Engineer: A lone phenylalanine sits among the mostly polar loop residues of this site on a bacterial YhcH/YjgK/YiaL family protein. The design facing it is a helical minibinder of 92 residues.

The target sequence: MIIDSLENSKLYEALHPGFQKAFRFIREFHQNEKEDGRYEIDGNDVYALVQSYTTLPSDQCKWESHDKYIDIQYIVRGKEIIGYAPRNTLVSSTGYNAEKDITFYENQAGTDIRLTDGMYAILYPWDGHKPKCIYDEASNIKKIVVKVKL

The starting binder: QTLKELLETFSKLDKNEPEWKKLKERAEKQLGRKISDDELIKIMAGAAKSFGKDPKFERALKKGDDALLNFAAQVTSAYDRVELEEFIKAAQ

Modelled complex:
């Protein structure tokens, strides 16, 4: 797992060829914002989900992991907690769903990762995470999730 | 586990259950608007269609309404606002 801000993104672009494309999309988004939806960056290898929602109490948020894609979860506006735990410490509550590339887990305590405007988390398949949690008070979020095929 | 069967399954749930009200409120926060019970049923059925083969779904069906609602809440969280609106539109 990597947590950083957009100005430092170049440090991570050598880790995967899709990361440069992901951070370019994010930088361009700030110049011309897009509506909520799915955007192809490089076919199915790299795509972005532009999302809006209100944060929820932590006990209403769901632990998840992805098998085929790396998440870059970037906060455009707002503040949120993403819960973190190594995937191997979580107890699955569903099987793996190949259509959504997702497994859900039972609720448990984890490490709170505080994200605000211009910050992101890079979450690999072994990084269990619980997004959308209230930071200090309910916040309206604009988020970009870039999916990078492992 | 057709969409029709899932709509029927979820339509029979007790809408006065505390877990129904929690799921409805959660969905409203994701959608940014109030929704009807019928719209919630369409969301749950659309989300569950992809997870219908999961053995834990079959167990939730057997355990009763609270287990089924908890499973529905979990699988619904796999979808964003745009996808949830599409489930509502598609279930005619």
């Amino acid at each position: 797992m990597i947590i950083d801000s957009l100005e430092n993104s170049k440090l991570y672009e050598a880790l995967h060829p899709g990361f440069q494309k992901a951070f370019r999309f994010i930088r361009e988004f700030h110049q011309n914002e897009k509506e909520d939806g799915r955007y192809e960056i490089d076919g199915n290898d790299v795509y972005a989900l532009v999302q809006s929602y209100t944060t929820l109490p932590s006990d209403q948020c769901k632990w998840e992991s992805h098998d085929k894609y790396i998440d870059i979860q970037y906060i455009v506006r707002g503040k949120e907690i993403i819960g973190y735990a190594p995937r191997n410490t979580l107890v699955s509550s569903t099987g793996y769903n190949a259509e959504k590339d997702i497994t859900f887990y039972e609720n448990q305590a984890g490490t709170d990762i505080r994200l605000t405007d211009g910050m992101y988390a890079i979450l690999y398949p072994w990084d269990g995470h619980k997004p959308k949690c209230i930071y200090d008070e309910a916040s309206n979020i604009k988020k970009i999730v870039v999916k990078v095929k492992l | 586990q057709t969409l029709k069967e899932l709509l029927e399954t979820f339509s029979k749930l007790d809408k006065n259950e505390p877990e129904w009200k929690k799921l409805k409120e959660r969905a409203e926060k994701q959608l940014g608007r109030k929704i009807s019970d019928d719209e919630l049923i369409k969301i749950m059925a659309g989300a569950a269609k992809s997870f219908g083969k999961d053995p834990k779904f079959e167990r939730a069906l057997k355990k009763g309404d609270d287990a089924l609602l908890n499973f529905a809440a979990q699988v619904t969280s796999a979808y964003d606002r745009v996808e949830l609106e599409e489930f509502i539109k598609a279930a005619q």

What kind of evidence do we have?

Analyst: All the structures and effects on binding discussed here are computed by a prediction model, and none is measured at the bench.

Engineer: The first round is F51I, in the binder's third helix, where Phe51 rests against the target's Asn97, Ile102 and Phe104. How does isoleucine do?

Analyst: It is predicted to weaken binding greatly, and the variant has no reliable placement on the target. Hydrophobic character alone is apparently insufficient. Isoleucine branches right beside the backbone and may lack the reach or shape this position needs. The starting design remains the baseline, the best so far, on which each substitution is made.

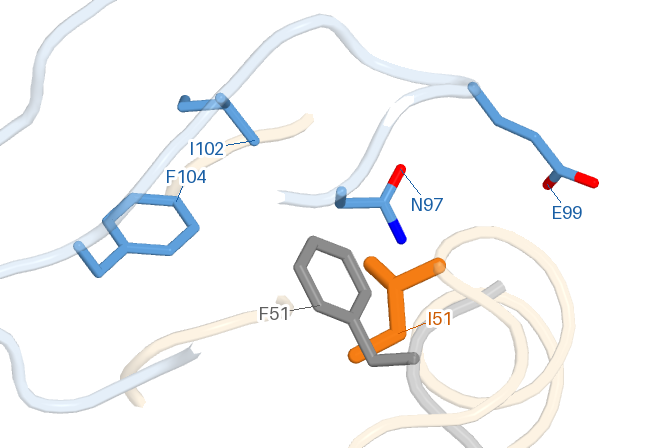
F51I overlaid on the baseline pose, with the old side chain gray, the new one orange, and target residues Asn97, Glu99, Ile102 and Phe104 blue. The close-ups each come from a single predicted structure, whose polar contacts are dashed; the text follows the consensus of the predictions, so the two can differ.

Engineer: In helix 6, the binder's Val82 touches the target's Asp36. What comes of V82L?

Analyst: Predicted binding weakens sharply, so valine stays. The complex is too uncertain to show what leucine touches. Its extra length may crowd the contact, though that is only a guess.

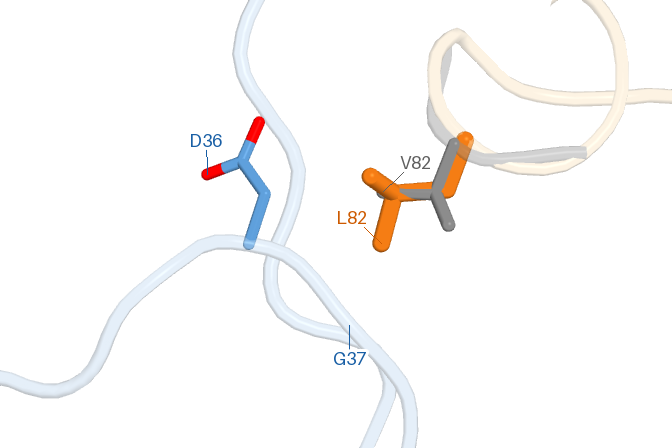
V82L overlaid on the baseline pose beside target Asp36 and Gly37.

Engineer: A78N changes an alanine in binder helix 5 that lies against the target's Ile102 and Phe104. What happens?

Analyst: The substitution is predicted to weaken binding severely, leaving no dependable pose. A methyl group suits a close approach to two nonpolar side chains. Asparagine probably brings too much bulk, along with an amide that is costly to bury.

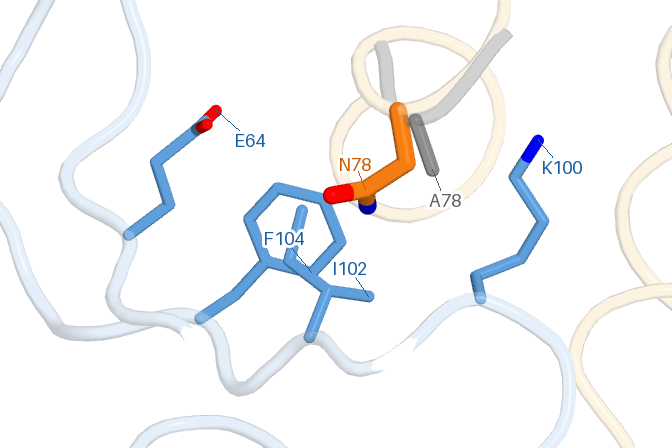
A78N on the baseline pose, among target Glu64, Lys100, Ile102 and Phe104.

Engineer: Phe71, on the same helix, only grazes the target's Thr94. What about F71N?

Analyst: Binding is expected to be much weaker, and the binder's position becomes uncertain. So light a contact hardly explains that. The ring may support the binder's own fold, which a small polar residue with little taste for helices would do poorly.

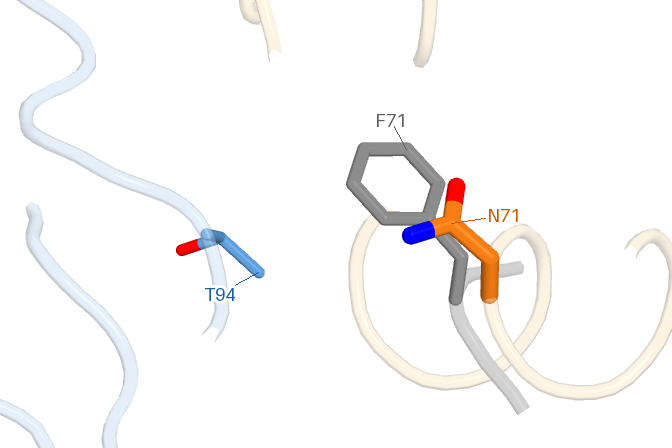
F71N beside target Thr94.

Engineer: The binder's Arg81, in helix 6, leans on the target's Ser52. How does R81N fare?

Analyst: It is predicted to weaken binding by a wide margin, with no trustworthy arrangement of the two chains. Asparagine gives up both length and positive charge, and either loss could matter.

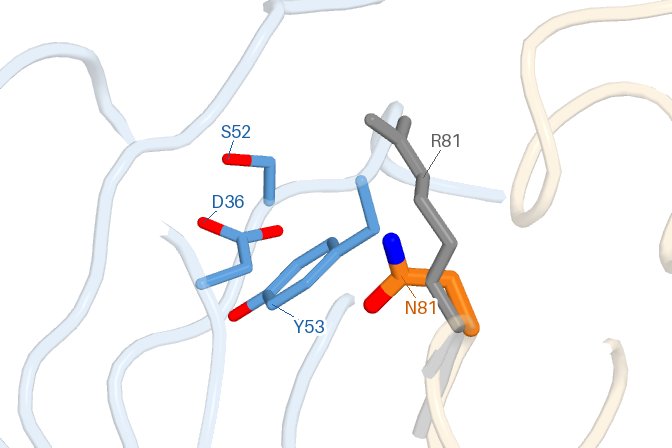
R81N placed on the baseline pose near target Asp36, Ser52 and Tyr53.

Engineer: And R81Y, replacing that same arginine against Ser52 with an aromatic ring?

Analyst: Again modelled binding weakens greatly, and no pose is convincing. Since neither a small nor a large neutral residue serves, I infer that arginine's charge or flexible reach matters more than bulk, although it shows no salt bridge in the baseline.

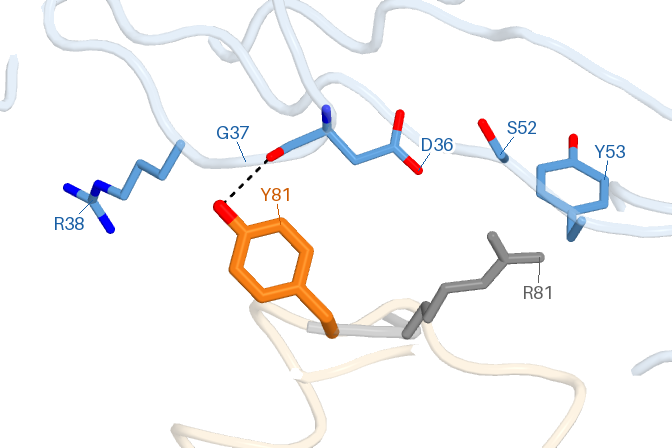
R81Y with target Asp36, Gly37, Arg38, Ser52 and Tyr53.

Engineer: Tyr79 sits in the binder loop between helices 5 and 6, lying against the target's Lys100. What does Y79E do?

Analyst: It is predicted to weaken binding heavily, and the docking becomes unreliable. Glutamate could in principle pair with lysine, but it removes the broad ring that a lysine's carbon chain can rest on. That packing may be worth more here than an opposite charge.

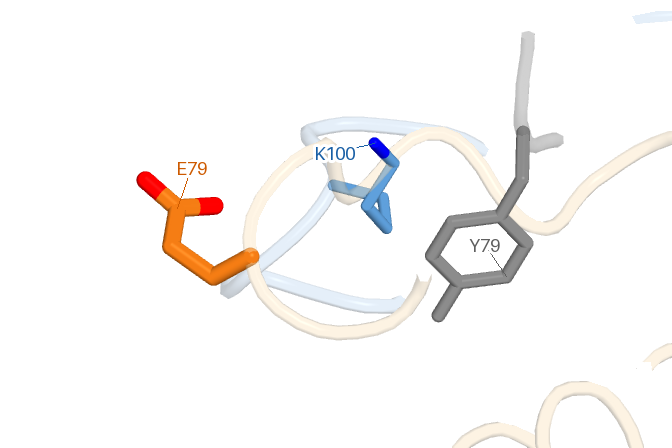
Y79E superposed on the baseline pose next to target Lys100.

Engineer: N70L alters a residue in binder helix 5 that has no lasting contact with the target. Does it register?

Analyst: It is predicted to weaken binding clearly, though less than the earlier substitutions. The variant cannot be placed with confidence, and the contacts offer no explanation. Asparagine is kept.

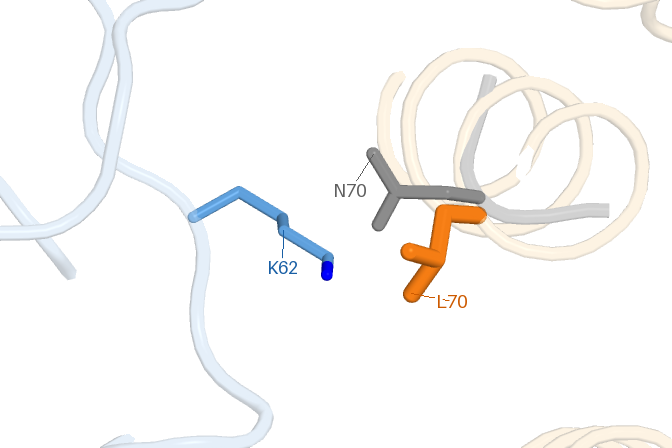
N70L shown with target Lys62.

Engineer: Glu83, in binder helix 6, forms a salt bridge with the target's Lys100. What follows from E83R?

Analyst: A large weakening of predicted binding, without a settled pose. Reversing the charge removes the attraction to Lys100 and probably puts repulsion in its place. The baseline is still the starting design.

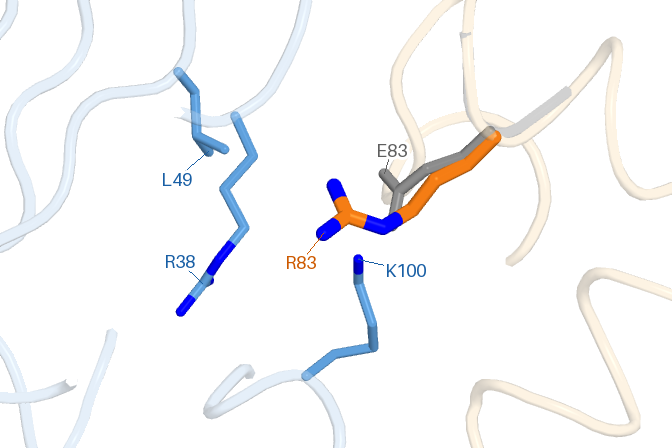
E83R on the baseline pose, with target Arg38, Leu49 and Lys100.

Engineer: In binder helix 4, Lys56 hydrogen-bonds to the backbone of the target's Ser92 and touches Ser93. How does K56H turn out?

Analyst: It is predicted to strengthen binding greatly and becomes the baseline. His56 hydrogen-bonds to the target backbone at Ser92 and Gly95, bonds to the Ser92 side chain, and nestles against Ser93 and Thr94. A compact ring that can both donate and accept hydrogen bonds seems well matched to this loop.

Other contacts move too. Binder Lys22 gains a salt bridge to target Asp59, and binder Phe51 reaches Thr94. Meanwhile binder Lys29 leaves target Leu56, and binder Ser50 loses its hydrogen bonds to target Asn97 and Glu99.

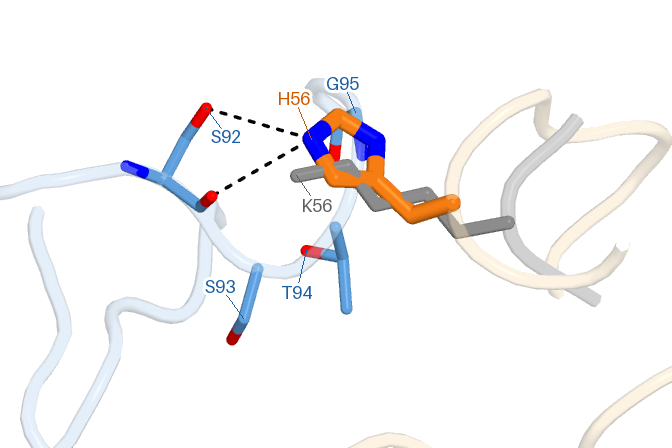
K56H beside target Ser92, Ser93, Thr94 and Gly95.

Engineer: The binder's Phe51 now touches the target's Thr94, Asn97, Ile102 and Phe104, and its backbone hydrogen-bonds to Asn97. What about F51M?

Analyst: Predicted binding strengthens, and Met51 joins His56 in the baseline. Methionine itself touches just Gly95 and Asn97, but the binder's Gln74 and Val75 now meet target Thr94, and its Ala78 meets target Lys100. The Lys22 salt bridge goes, as does a contact between binder Asp54 and Thr94.

A flexible, unbranched chain may let helix 5 settle against the loop where a rigid ring or branched isoleucine would not. Isoleucine was tried before His56 was present, however, so that comparison is imperfect.

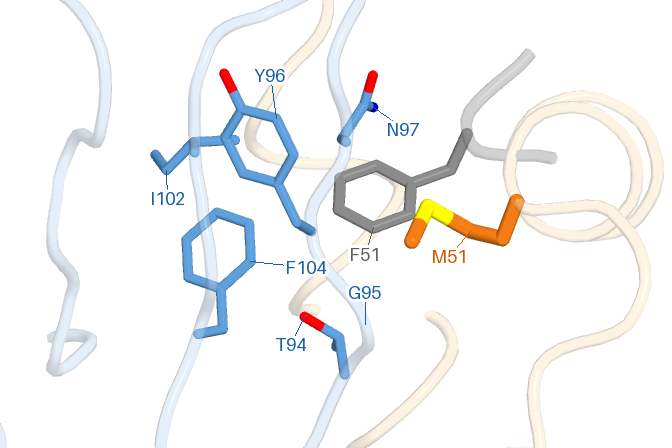
F51M among target Thr94, Gly95, Tyr96, Asn97, Ile102 and Phe104.

Engineer: Lys63, in binder helix 4, just brushes the target's Glu106. What is the effect of K63L?

Analyst: It is predicted to weaken binding greatly and is dropped. Leucine finds no stable contact and the binder shifts, taking its Gln74 off target Thr94. Binder Glu83 also moves away from the like-charged target Glu99, which evidently does not compensate. The lysine may help orient the binder through longer-range attraction to Glu106.

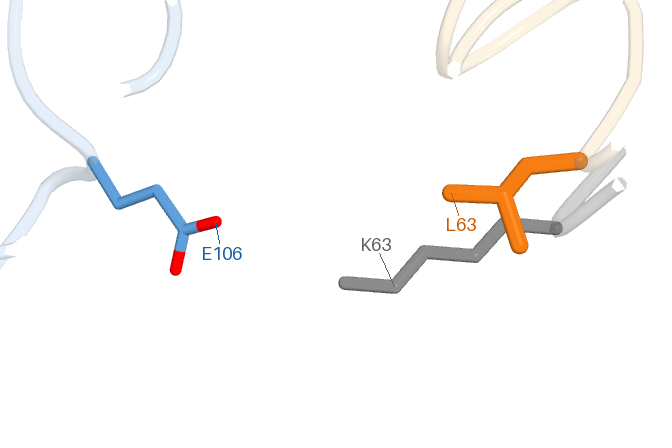
K63L shown with target Glu106.

Engineer: H56F replaces the binder histidine that bonds to the target's Ser92 and Gly95 and lies along Ser92 through Thr94. How does that compare?

Analyst: Computed binding is far weaker, and no clear pose emerges. Phenylalanine keeps a flat ring but has no nitrogens for hydrogen bonding, which suggests that a ring alone is not enough.

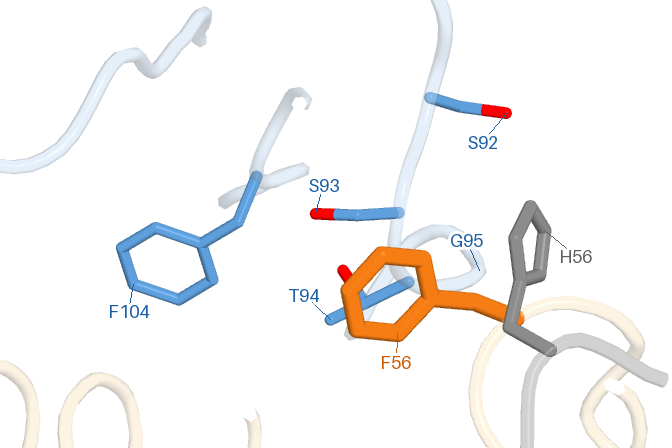
H56F overlaid on the baseline pose, with target Ser92 through Gly95 and Phe104.

Engineer: And H56I, in place of the same histidine and its bonds to Ser92 and Gly95?

Analyst: That too is predicted to weaken binding severely, with the placement again in doubt. Lysine and histidine can both hydrogen-bond to this loop's backbone, whereas phenylalanine and isoleucine side chains cannot, so polar bonding is the likely requirement. His56 stays.

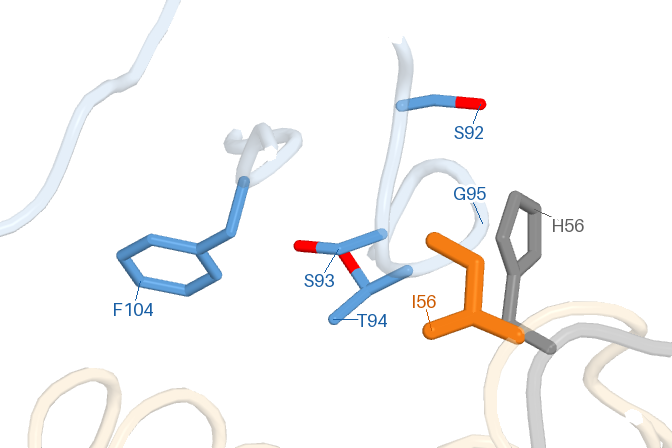
H56I set on the baseline pose near target Ser92 through Gly95 and Phe104.

Engineer: Arg26, in binder helix 2, starts out against the target's Leu56 and Gln60, but in the current baseline it lies near the target's Lys62. What does R26W do?

Analyst: It is predicted to strengthen binding and is carried forward. Trp26 makes no persistent contact with the target, so new interface packing does not account for the gain. Removing a positive charge close to Lys62 is a plausible reason, and whether tryptophan in particular is needed remains open.

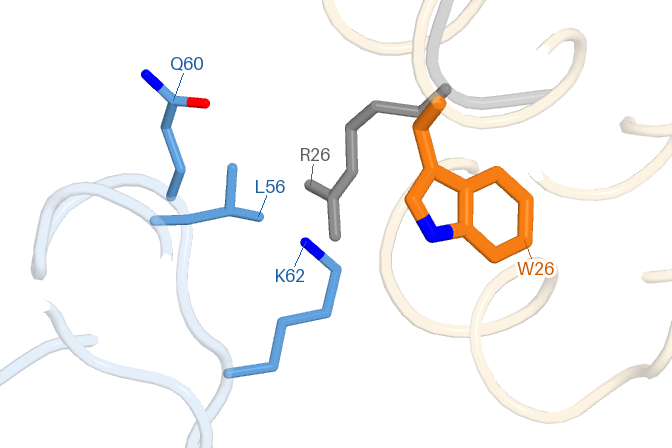
R26W with target Leu56, Gln60 and Lys62.

Engineer: The binder's Tyr79 now hydrogen-bonds to the target's Asn97 as well as resting on Lys100. How does Y79L fare?

Analyst: Expected binding weakens a great deal, so tyrosine is retained. Leucine loses the hydrogen bond and scarcely reaches Lys100, and a new salt bridge from binder Asp80 to that lysine does not make up the difference. Together with Y79E, this suggests that neither charge nor hydrophobicity alone replaces tyrosine's ring and hydroxyl.

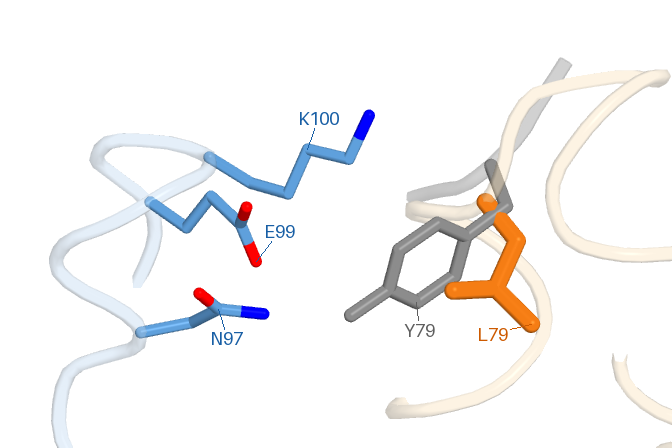
Y79L beside target Asn97, Glu99 and Lys100.

Engineer: Which design comes out best overall?

Analyst: The one carrying K56H, F51M and R26W. Together they are predicted to strengthen binding greatly over the start, and the interface is modelled with confidence.

The final sequence: QTLKELLETFSKLDKNEPEWKKLKEWAEKQLGRKISDDELIKIMAGAAKSMGKDPHFERALKKGDDALLNFAAQVTSAYDRVELEEFIKAAQ

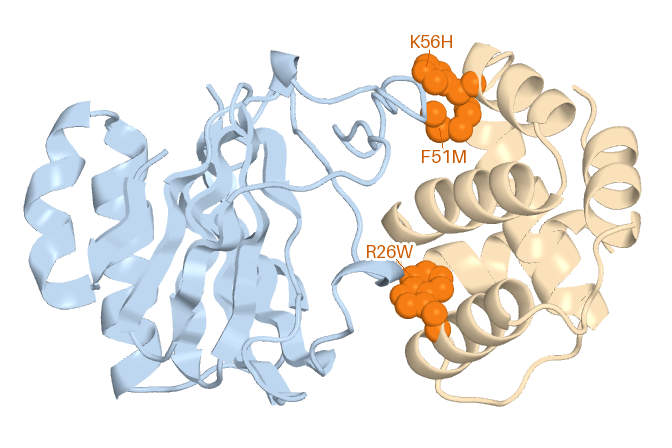
The whole final complex, with the target pale blue, the binder pale orange, and the side chains from R26W, F51M and K56H as orange spheres.

Engineer: So what does this target want from a binder?

Analyst: The predictions favor a close fit along the target's loop residues from Ser92 to Glu106. At binder position 56 they favor histidine, bonding to Ser92 and Gly95, with binder Asp54 also engaging the Gly95 backbone. At 51 they favor a flexible methionine against Gly95 and Asn97.

On binder helix 5, Phe71, Gln74 and Val75 gather around target Thr94, while a small Ala78 fits against Phe104. Gln74 also bonds to target Ser93 and the Tyr105 backbone, though no substitution tests its importance. The target's Lys100 is best met by a tyrosine at 79 and an acidic side chain at 83, and its Lys62 appears to prefer an uncharged residue at 26.

The predictions disfavor nonpolar side chains at 56, isoleucine at 51, a larger polar residue at 78, losing the ring at 71 or 79, and a positive charge at 83. They also favor keeping the binder's Lys63, Asn70, Arg81 and Val82, since a residue with little visible contact can still be costly to replace.